Reshaping an antibody against a sigma-70 region 2 protein

The target, an RNA polymerase sigma-70 region 2 domain-containing protein from Eubacteriales: MLKEKVARAIRQLKKGKTEYFDEIYDLTRASVYYVIHGVLKDNYLVEDAMQETYVAFLNSIAKIDDEQNPLSYLLQIAKNKALDEARRMTRAAGANIDDVEIATSDVTVSDLPLLEHARQNLSDDEFRILELTTIYGYRRVEVAKMLGEPISTINWKYNKIIKKVKTFYGEVYNEK

The starting antibody Fv: VH: QVQLQQSGAELVKPGASVKLSCKASGYSFTDRIMNWVRQRPEQGLEWIGWILPAPGDAQYNEKFKGKATLTTDTSSSTAYMQLSRLTSEDSAVYFCARDRSPGSMAYWGQGTLVTVSA VL: DIVMTQSPATLSVTPGDRVSLSCRASQSTKNPVHWYQQKSHESPRLLIKYAKFLESGIPSRFSGSGSGSDFTLSINSVEPEDVGVYYCQNSKGSALTFGAGTKLELK

A model of the two together, with the target as the first chain:
């Protein structure tokens, strides 16, 4: 659904209908923010990296294959921009790049607090499957291929993860 | 539709503080940063800072650190700017403005005139 | 902070003219430059984002170009309602900065 909406908006933008950039931004900003915020602590660095992400995306718009997973392409740009900024910060501070820890933050965006809670409470393998399906929009058959696991194994893990995420939903939104 | 409604004009004395408000509607208030911009009489635009309503982190133009304090009330979808130790140099129109995409300001409040007069 | 220098300060034009407004950044910005129009007694209006992308609802006579440190707003056929002050704005880095503005007037 999100993947198809983004692909349709990209096709319109390629035709020169520049108003469709606003639709792409509205559809994707939360996912882009989530990916970048998983790397960078400072909100102004996050906003700068978001800006660089969309500039890079727009400059490459003609080359984007809208029949592939263009949301994944956008999010890969986002991750790369955030990592580039993190590396610049560690070099400026004199720290070893290999010692850079990906930080999590207490920053809440209304559609991301569940994902941050899941990041804290799922194993790395579980969170990777959730990330690939929910943030990057891959189908489970694609995830099975990417991870080198049988589709039946991915389906079983996915169902277990979704049950945990439903529990997290209560924990995140019922604290009142 | 996105609307930003700012509080009414303020007439204050030097040395006082004022708290300006910007009430947002038509979108999820916590999803977007809110900018504040100053325009002094017959002058251009100056960026004051921005705030991310949740968790309330703000970034300031160095010129306005110590002068401006940005806060929000997410339950009322309202952004606030407190200006302290006012002087005649602070007499201006103050805008709130929300992004449409990172770095740009697509939605603007109507502005609040602050006049600092002895 | 990146200083944005706009020229000219005032531009007098006849309706139908093609005009170009210049904005120079003190450092390369890699295109996070935006353009605004402010008419008398109004709030600023976003025209162009990221140097060249037209904001929704803005007439197609407006266009933006440039990269690095030199940016241009063009109006290909000025109309009387285009009178106002035009600002460029940089969003690279931790501080957002505006140019001093170019006043567009009819004469």
């Amino acid at each position: 659904m999100l993947k198809e909406k983004v692909a349709r908006a990209i096709r319109q933008l390629k035709k020169g209908k520049t108003e469709y950039f606003d639709e792409i931004y509205d559809l994707t900003r939360a996912s882009v923010y989530y990916v970048i915020h998983g790397v960078l602590k400072d909100n102004y660095l996050v906003e700068d990296a978001m800006q660089e992400t969309y500039v890079a995306f727009l400059n490459s718009i003609a080359k984007i294959d809208d029949e592939q997973n263009p949301l994944s392409y956008l999010l890969q740009i986002a991750k790369n921009k955030a990592l580039d900024e993190a590396r610049r910060m560690t070099r400026a501070a004199g720290a070893n790049i290999d010692d850079v820890e990906i930080a999590t933050s207490d920053v809440t965006v209304s559609d991301l607090p569940l994902l941050e809670h899941a990041r804290q409470n799922l194993s790395d393998d579980e969170f990777r499957i959730l990330e690939l399906t929910t943030i990057y929009g891959y189908r489970r058959v694609e995830v099975a291929k990417m991870l080198g696991e049988p589709i039946s194994t991915i389906n079983w893990k996915y169902n277990k993860i979704i049950k945990k995420v439903k529990t997290f939903y209560g924990e995140v939104y019922n604290e009142k | 539709q996105v609307q930003l409604q700012q509080s009414g004009a303020e007439l204050v004395k030097p040395g006082a503080s004022v708290k300006l408000s910007c009430k947002a509607s038509g979108y999820s208030f916590t999803d977007r940063i809110m900018n504040w911009v100053r325009q002094r009489p017959e002058q251009g635009l100056e960026w004051i800072g921005w705030i991310l309503p949740a968790p309330g982190d703000a970034q300031y133009n160095e010129k306005f650190k110590g002068k401006a304090t940005l806060t929000t009330d997410t339950s009322s979808s309202t952004a606030y700017m407190q200006l302290s130790r006012l002087t005649s140099e602070d007499s201006a129109v103050y805008f709130c403005a929300r992004d449409r995409s990172p770095g740009s300001m697509a939605y603007w409040g109507q502005g609040t005139l602050v006049t600092v007069s002895a | 902070d990146i200083v944005m220098t706009q020229s000219p300060a005032t531009l007098s034009v006849t309706p139908g003219d093609r005009v170009s407004l210049s904005c120079r950044a003190s450092q390369s910005t890699k295109n996070p430059v935006h353009w605004y129009q402010q008419k008398s007694h109004e709030s600023p209006r976003l025209l162009i984002k990221y140097a060249k992308f037209l904001e929704s609802g803005i007439p197609s006579r407006f266009s933006g170009s440039g990269s690095g440190s030199d940016f241009t707003l063009s109006i290909n056929s000025v109309e009387p309602e285009d009178v106002g002050v035009y600002y460029c704005q940089n969003s690279k880095g931790s501080a957002l900065t505006f140019g001093a503005g170019t006043k567009l007037e009819l004469k």

The site is mostly helical. It combines a hydrophobic surface (F21, Y25, M50, Y54, V55, L58) with polar residues such as Q51 and several acids, including D22, D26 and E47. Binder residues carry H: for the heavy chain or L: for the light chain, and target residues have no prefix. Numbering is sequential along each chain.

Every structure here, and every gain or loss in binding, is computed rather than measured. Each trial alters the running best, initially the starting design, and is compared with it.

Problem 1. In CDR-H3, H:S101 rests against F21 and Y25, while H:P102 nestles among Y25, M50, Q51 and Y54. What do H:S101G and H:P102A do together?

Solution. They are predicted to diminish binding and are dropped. The variant has no reliable modelled pose, so its contacts are unknown. Both replacements remove atoms and free the backbone, which may loosen the loop.

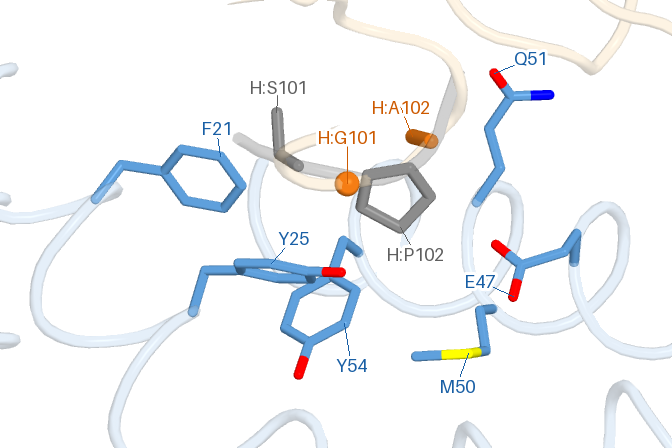
H:S101G and H:P102A overlaid near F21, Y25, M50 and Y54, with old side chains gray, new ones orange and target residues blue. Throughout, dashed lines are the polar contacts of just the one model drawn; the text goes by what most predictions agree on, which may be fewer bonds.

Problem 2. H:P55 in CDR-H2 has no regular partner, and H:S101 touches F21 and Y25. How does H:P55N with H:S101R fare?

Solution. Predicted binding is weaker, so the start stays. The binder's placement is uncertain. Arginine may be too long and charged for this spot beside two aromatic rings, though the trial does not isolate it.

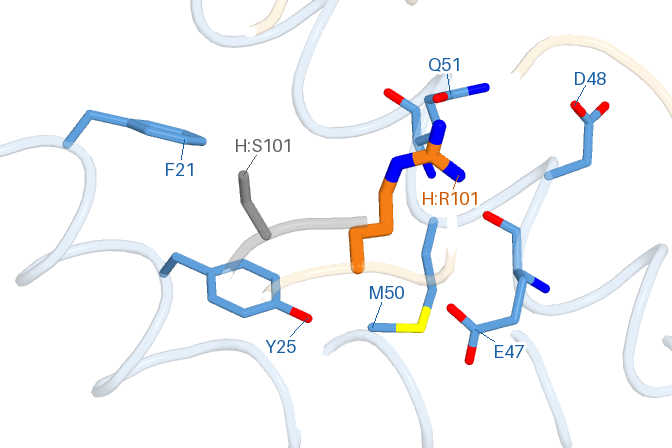
H:S101R overlaid near F21, Y25, E47 and Q51.

Problem 3. H:L52 grazes Y33 and N43, and H:P102 sits against Y25, M50, Q51 and Y54. Do H:L52F and H:P102F help or hurt?

Solution. The pair is expected to hurt and is set aside. No dependable complex emerges. Phenylalanine often suits hydrophobic neighbours, but a space that fits proline may not admit so large a ring.

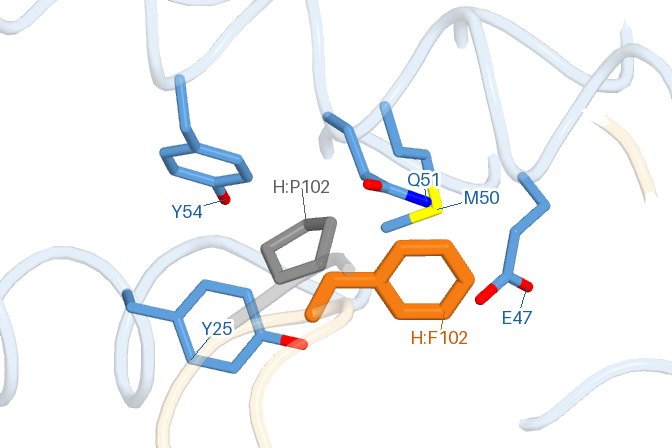
H:P102F among Y25, M50, Q51 and Y54.

Problem 4. H:P55 lacks a lasting contact, whereas L:K92 in CDR-L3 forms a salt bridge with E52. What follows from H:P55S and L:K92I?

Solution. This trial is predicted to diminish binding, and neither replacement is kept. The new contacts cannot be assigned, but isoleucine has no charge to pair with E52, which is one plausible cost.

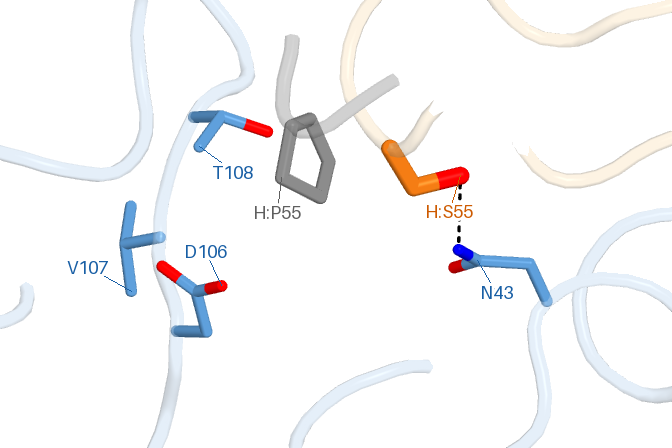
H:P55S with N43, D106, V107 and T108.

Problem 5. H:R100 makes salt bridges to D22 and D26, and its neighbour H:P102 meets Y25, M50, Q51 and Y54. What is the effect of H:R100Y with H:P102L?

Solution. Weaker predicted binding leaves the start in place. With no trustworthy structure, the reason is an inference: tyrosine gives up the charge facing two acids, and leucine changes the loop's shape.

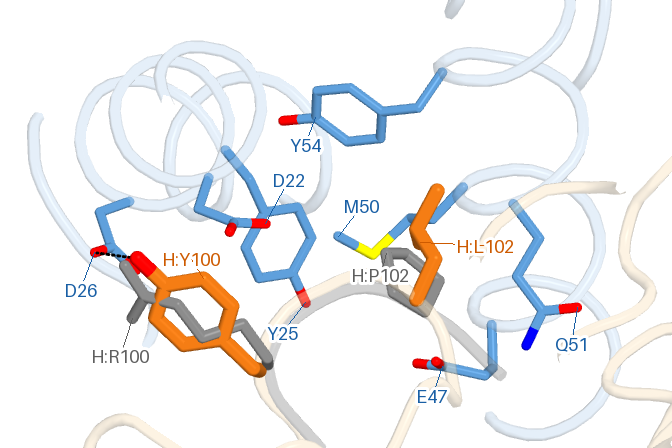
H:R100Y and H:P102L near D22, Y25, D26 and Y54.

Problem 6. H:R100 pairs with D22 and D26, and L:S94 lies against Y44. How do H:R100K and L:S94W compare with the running best?

Solution. They are expected to hurt and are discarded. The pose is unresolved. Lysine keeps the charge but lacks arginine's broad hydrogen-bonding head, and tryptophan may crowd Y44. Either could be responsible.

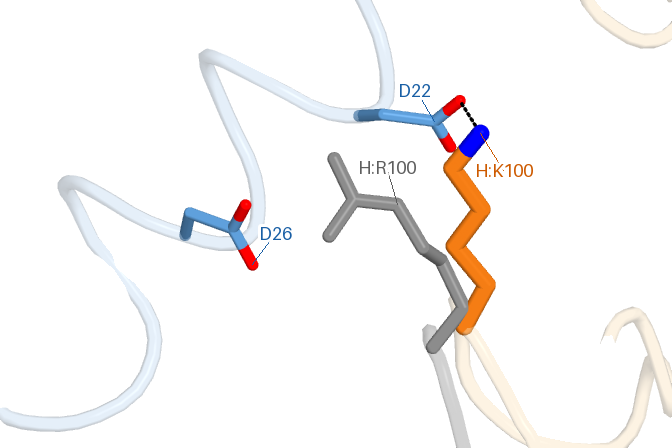
H:R100K beside D22 and D26.

Problem 7. L:E55 sits close to the like-charged D22, while H:P102 contacts Y25, M50, Q51 and Y54. What happens with L:E55Q and H:P102L?

Solution. Predicted binding is weaker, and the start remains. No clear docking is found. Glutamine should ease the repulsion, but any benefit may be masked by losing H:P102, a change shared by several setbacks.

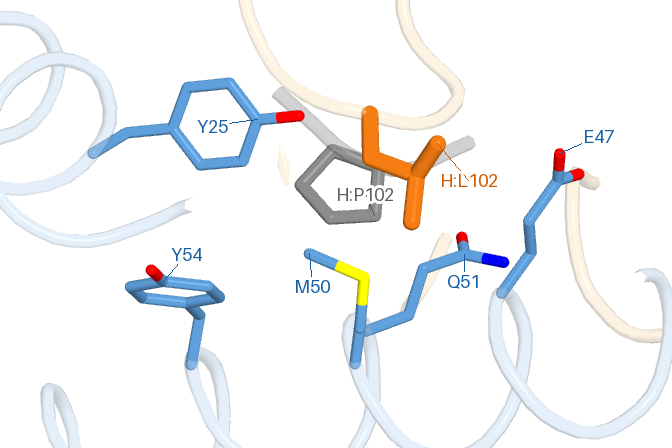
H:P102L among Y25, M50, Q51 and Y54.

Problem 8. H:D31 makes a backbone hydrogen bond to R29 and lies near the acidic D111. L:S91 hydrogen-bonds to Q51. Where do H:D31I and L:S91D lead?

Solution. The replacements are predicted to diminish binding and go no further. Their contacts remain uncertain. Isoleucine may suit its charged surroundings poorly, and the new aspartate brings negative charge toward an already acidic helix.

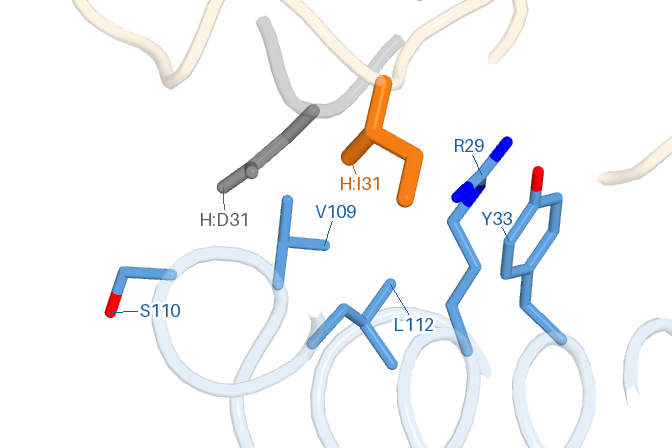
H:D31I near R29, Y33 and V109.

Problem 9. H:R32 forms a salt bridge with D26 while pressing against the like-charged R29. H:D57 hydrogen-bonds to N43. What comes of H:R32Y with H:D57A?

Solution. The combination is expected to hurt, so it is not kept. The model cannot place it with confidence. Giving up two polar interactions may outweigh any relief from repulsion by R29.

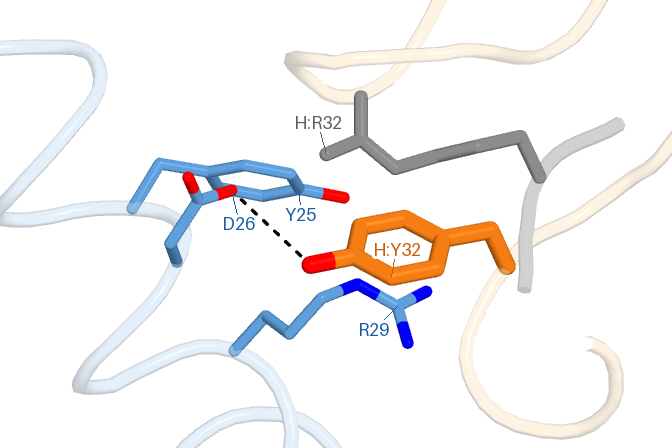
H:R32Y beside Y25, D26 and R29.

Problem 10. H:A54 has no consistent contact, and H:D57 engages N43. How does binding respond to H:A54F and H:D57I?

Solution. It is predicted to be weaker, and the start is still the running best. No settled pose is available to show which of these hydrophobic additions to CDR-H2 matters.

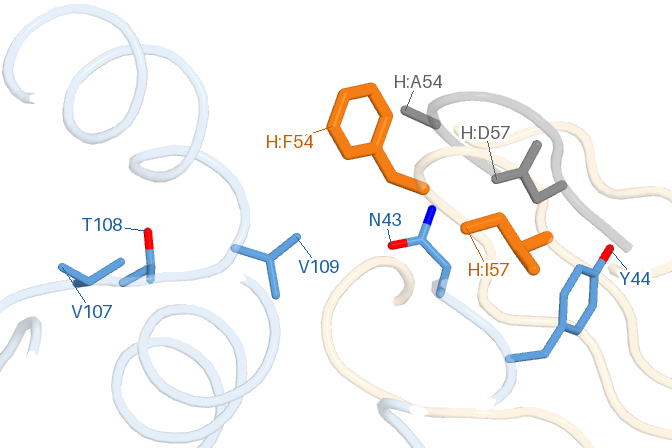
H:A54F and H:D57I near N43, Y44 and V109.

Problem 11. H:L52 brushes Y33 and N43, and H:P55 has no stable partner. What do H:L52N and H:P55N do?

Solution. They are predicted to boost binding, and both enter the running best. Each asparagine only skims Y33, so the contacts do not explain the gain. A more polar CDR-H2 or an altered backbone might contribute. H:P55N also appears in trial 2, suggesting that the accompanying replacement matters.

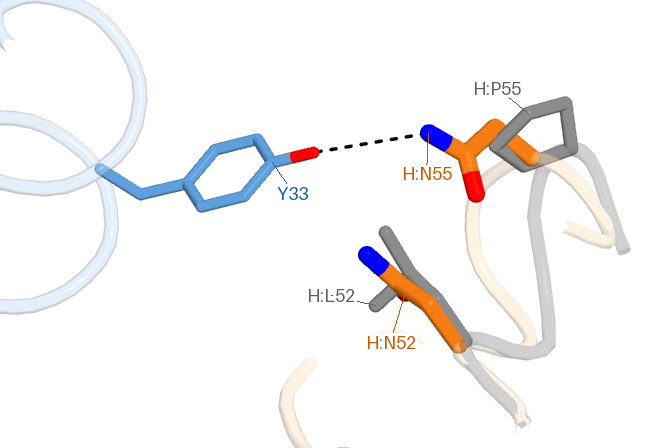
H:L52N and H:P55N overlaid near Y33.

Problem 12. In the running best, H:W50 leans on N43 and E47, and L:F53 on L58. What is the result of H:W50Q with L:F53D?

Solution. Predicted binding is much weaker, and both are rejected. The variant has no convincing pose. Losing two aromatic rings probably removes substantial packing, and aspartate is a poor partner for the hydrophobic L58.

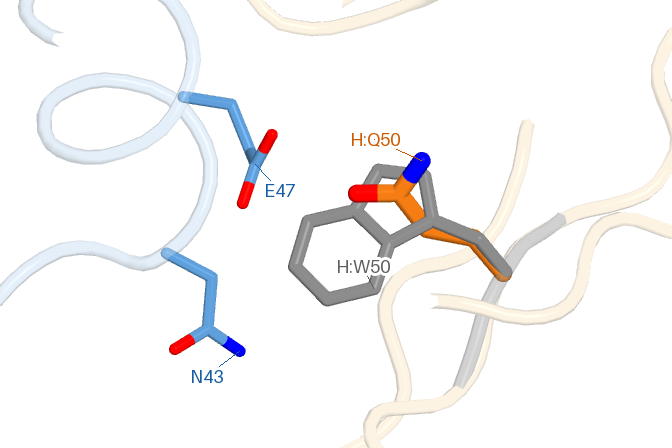
H:W50Q overlaid beside N43 and E47.

Problem 13. L:Y50 lies across F21 and V55, and L:S94 touches Y44. Do L:Y50V and L:S94F help or hurt?

Solution. They are expected to hurt badly, leaving the running best unchanged. The new interface cannot be read reliably. Valine may be too short to span F21 and V55, while phenylalanine, like tryptophan in trial 6, may crowd Y44.

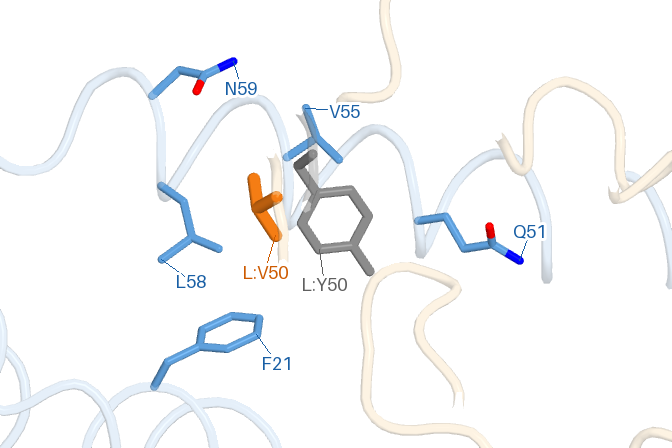
L:Y50V near F21, V55 and L58.

Problem 14. H:D57 now rests against N43, and H:S101 against F21. How does H:D57I with H:S101P fare?

Solution. The pair is predicted to boost binding greatly and is carried forward. H:I57 packs against D42 and Y44, and H:P101 reaches both F21 and Y25. H:R100 gains contact with Y25 and a salt bridge to D26, and H:I33 meets E47. In exchange, H:R32 loses its bridge to D26, H:W50 leaves N43, and L:G93 loses a backbone hydrogen bond to D48.

Proline may brace CDR-H3 while offering the aromatic rings a compact nonpolar surface, as neither glycine nor arginine would. H:D57I also features in the setback of trial 10, but its partner and background differ there, so neither replacement earns sole credit.

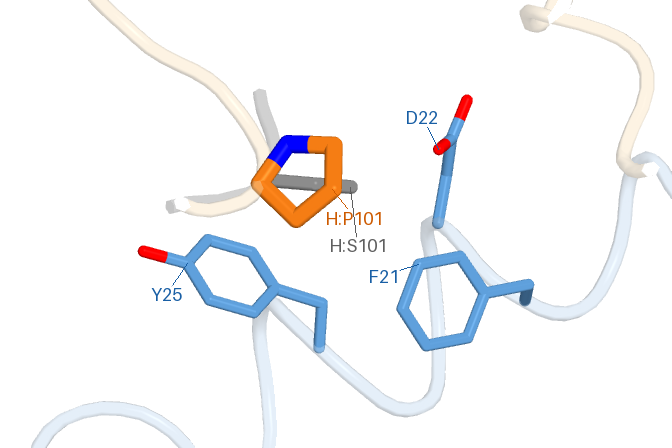
H:S101P beside F21, D22 and Y25.

Problem 15. In CDR-L1, neither L:K30 nor L:N31 keeps steady contact with the target. What follows from L:K30S and L:N31L?

Solution. Predicted binding is stronger, and both join the running best. L:S30 hydrogen-bonds to N59, and L:L31 settles against V55 and L58. Elsewhere H:Q59 gains contact with Y44, while L:K49 leaves F21, L:F53 leaves L13, and L:L54 loses a backbone hydrogen bond to T18. The likely benefit is that CDR-L1 covers more of the helix, matching a hydroxyl to an amide and leucine to hydrophobic neighbours.

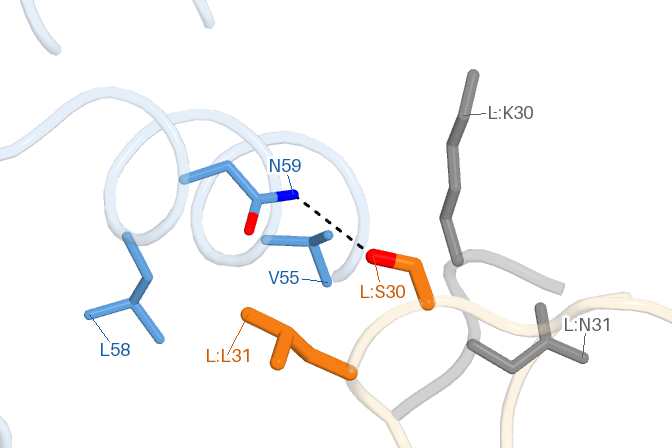
L:K30S and L:N31L overlaid near V55, L58 and N59.

Problem 16. L:P32 sits against Q51 and V55, and L:K92 now only grazes Q51 and E52. What happens with L:P32G and L:K92N?

Solution. They are predicted to diminish binding sharply and are dropped. No firm pose results. Glycine removes proline's packing surface and may unsettle CDR-L1, although a cost from losing the lysine's charge cannot be excluded.

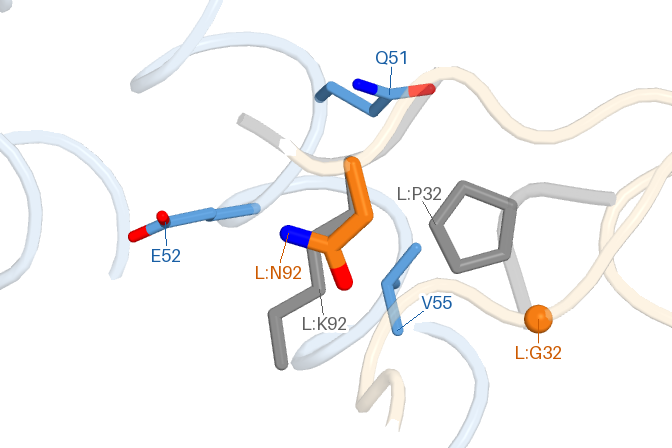
L:P32G and L:K92N near Q51, E52 and V55.

Problem 17. H:R100 lies against D22 and Y25 and bridges to D26, while L:L31 covers V55 and L58. What is the effect of H:R100S with L:L31Y?

Solution. Predicted binding is far weaker, so the running best stands. H:S100 scarcely reaches Y25 and D26, and L:Y31 meets E52 instead of the hydrophobic pair. H:R32 switches its salt bridge from E47 to D26, and H:N55 loses its hydrogen bond and packing with D42. L:F53 regains L13, and L:G93 its bond to D48. Serine seems too short to do arginine's work, and tyrosine may be too large for leucine's place.

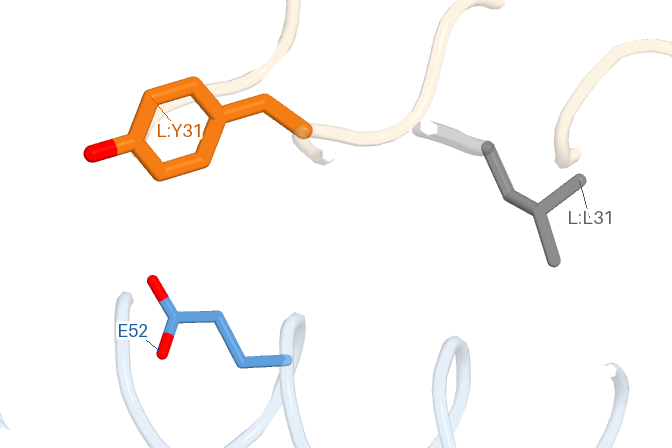
L:L31Y overlaid beside E52.

The overall best comes from trial 15 and carries H:L52N, H:P55N, H:D57I, H:S101P, L:K30S and L:N31L. Its predicted binding is far stronger than the start's, and its interface is modelled with confidence.

Its sequence: VH: QVQLQQSGAELVKPGASVKLSCKASGYSFTDRIMNWVRQRPEQGLEWIGWINPANGIAQYNEKFKGKATLTTDTSSSTAYMQLSRLTSEDSAVYFCARDRPPGSMAYWGQGTLVTVSA VL: DIVMTQSPATLSVTPGDRVSLSCRASQSTSLPVHWYQQKSHESPRLLIKYAKFLESGIPSRFSGSGSGSDFTLSINSVEPEDVGVYYCQNSKGSALTFGAGTKLELK

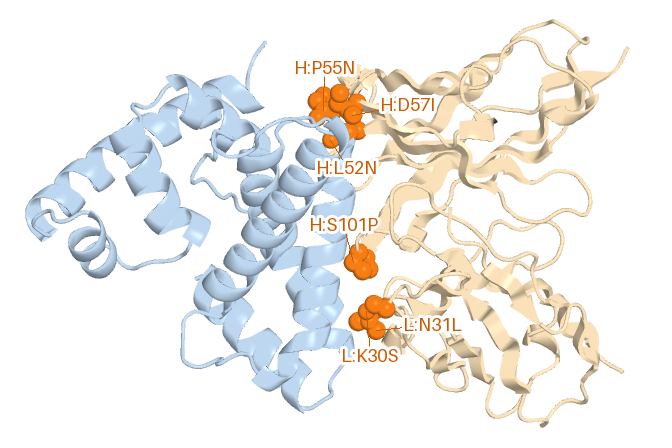
The final complex, with the target pale blue, the binder pale orange and side chains that differ from the start as orange spheres.

What does this target want? Since all replacements come in pairs, single-position preferences are inferences. The predictions favor a compact, rigid CDR-H3, with H:P101 against F21 and Y25 and H:P102 among Y25, M50, Q51 and Y54. They also favor positive charge opposite the acids: H:R100 at D26, H:R32 at E47 and L:K49 at D22.

Across F21, V55 and L58, the favored side chains are aromatic at L:Y50 and L:F53 and aliphatic at L:L31 and L:P32. H:W50 and H:I57 provide similar packing at Y44. Small polar residues supply hydrogen bonds, with H:N55 at D42, L:S30 at N59 and L:S91 at Q51.

The predictions disfavor designs that replace H:P102 or H:R100, put glycine at H:101 or L:32, strip away the contacting aromatic rings, place large rings at L:31 or L:94, or add an acid at L:53 or L:91.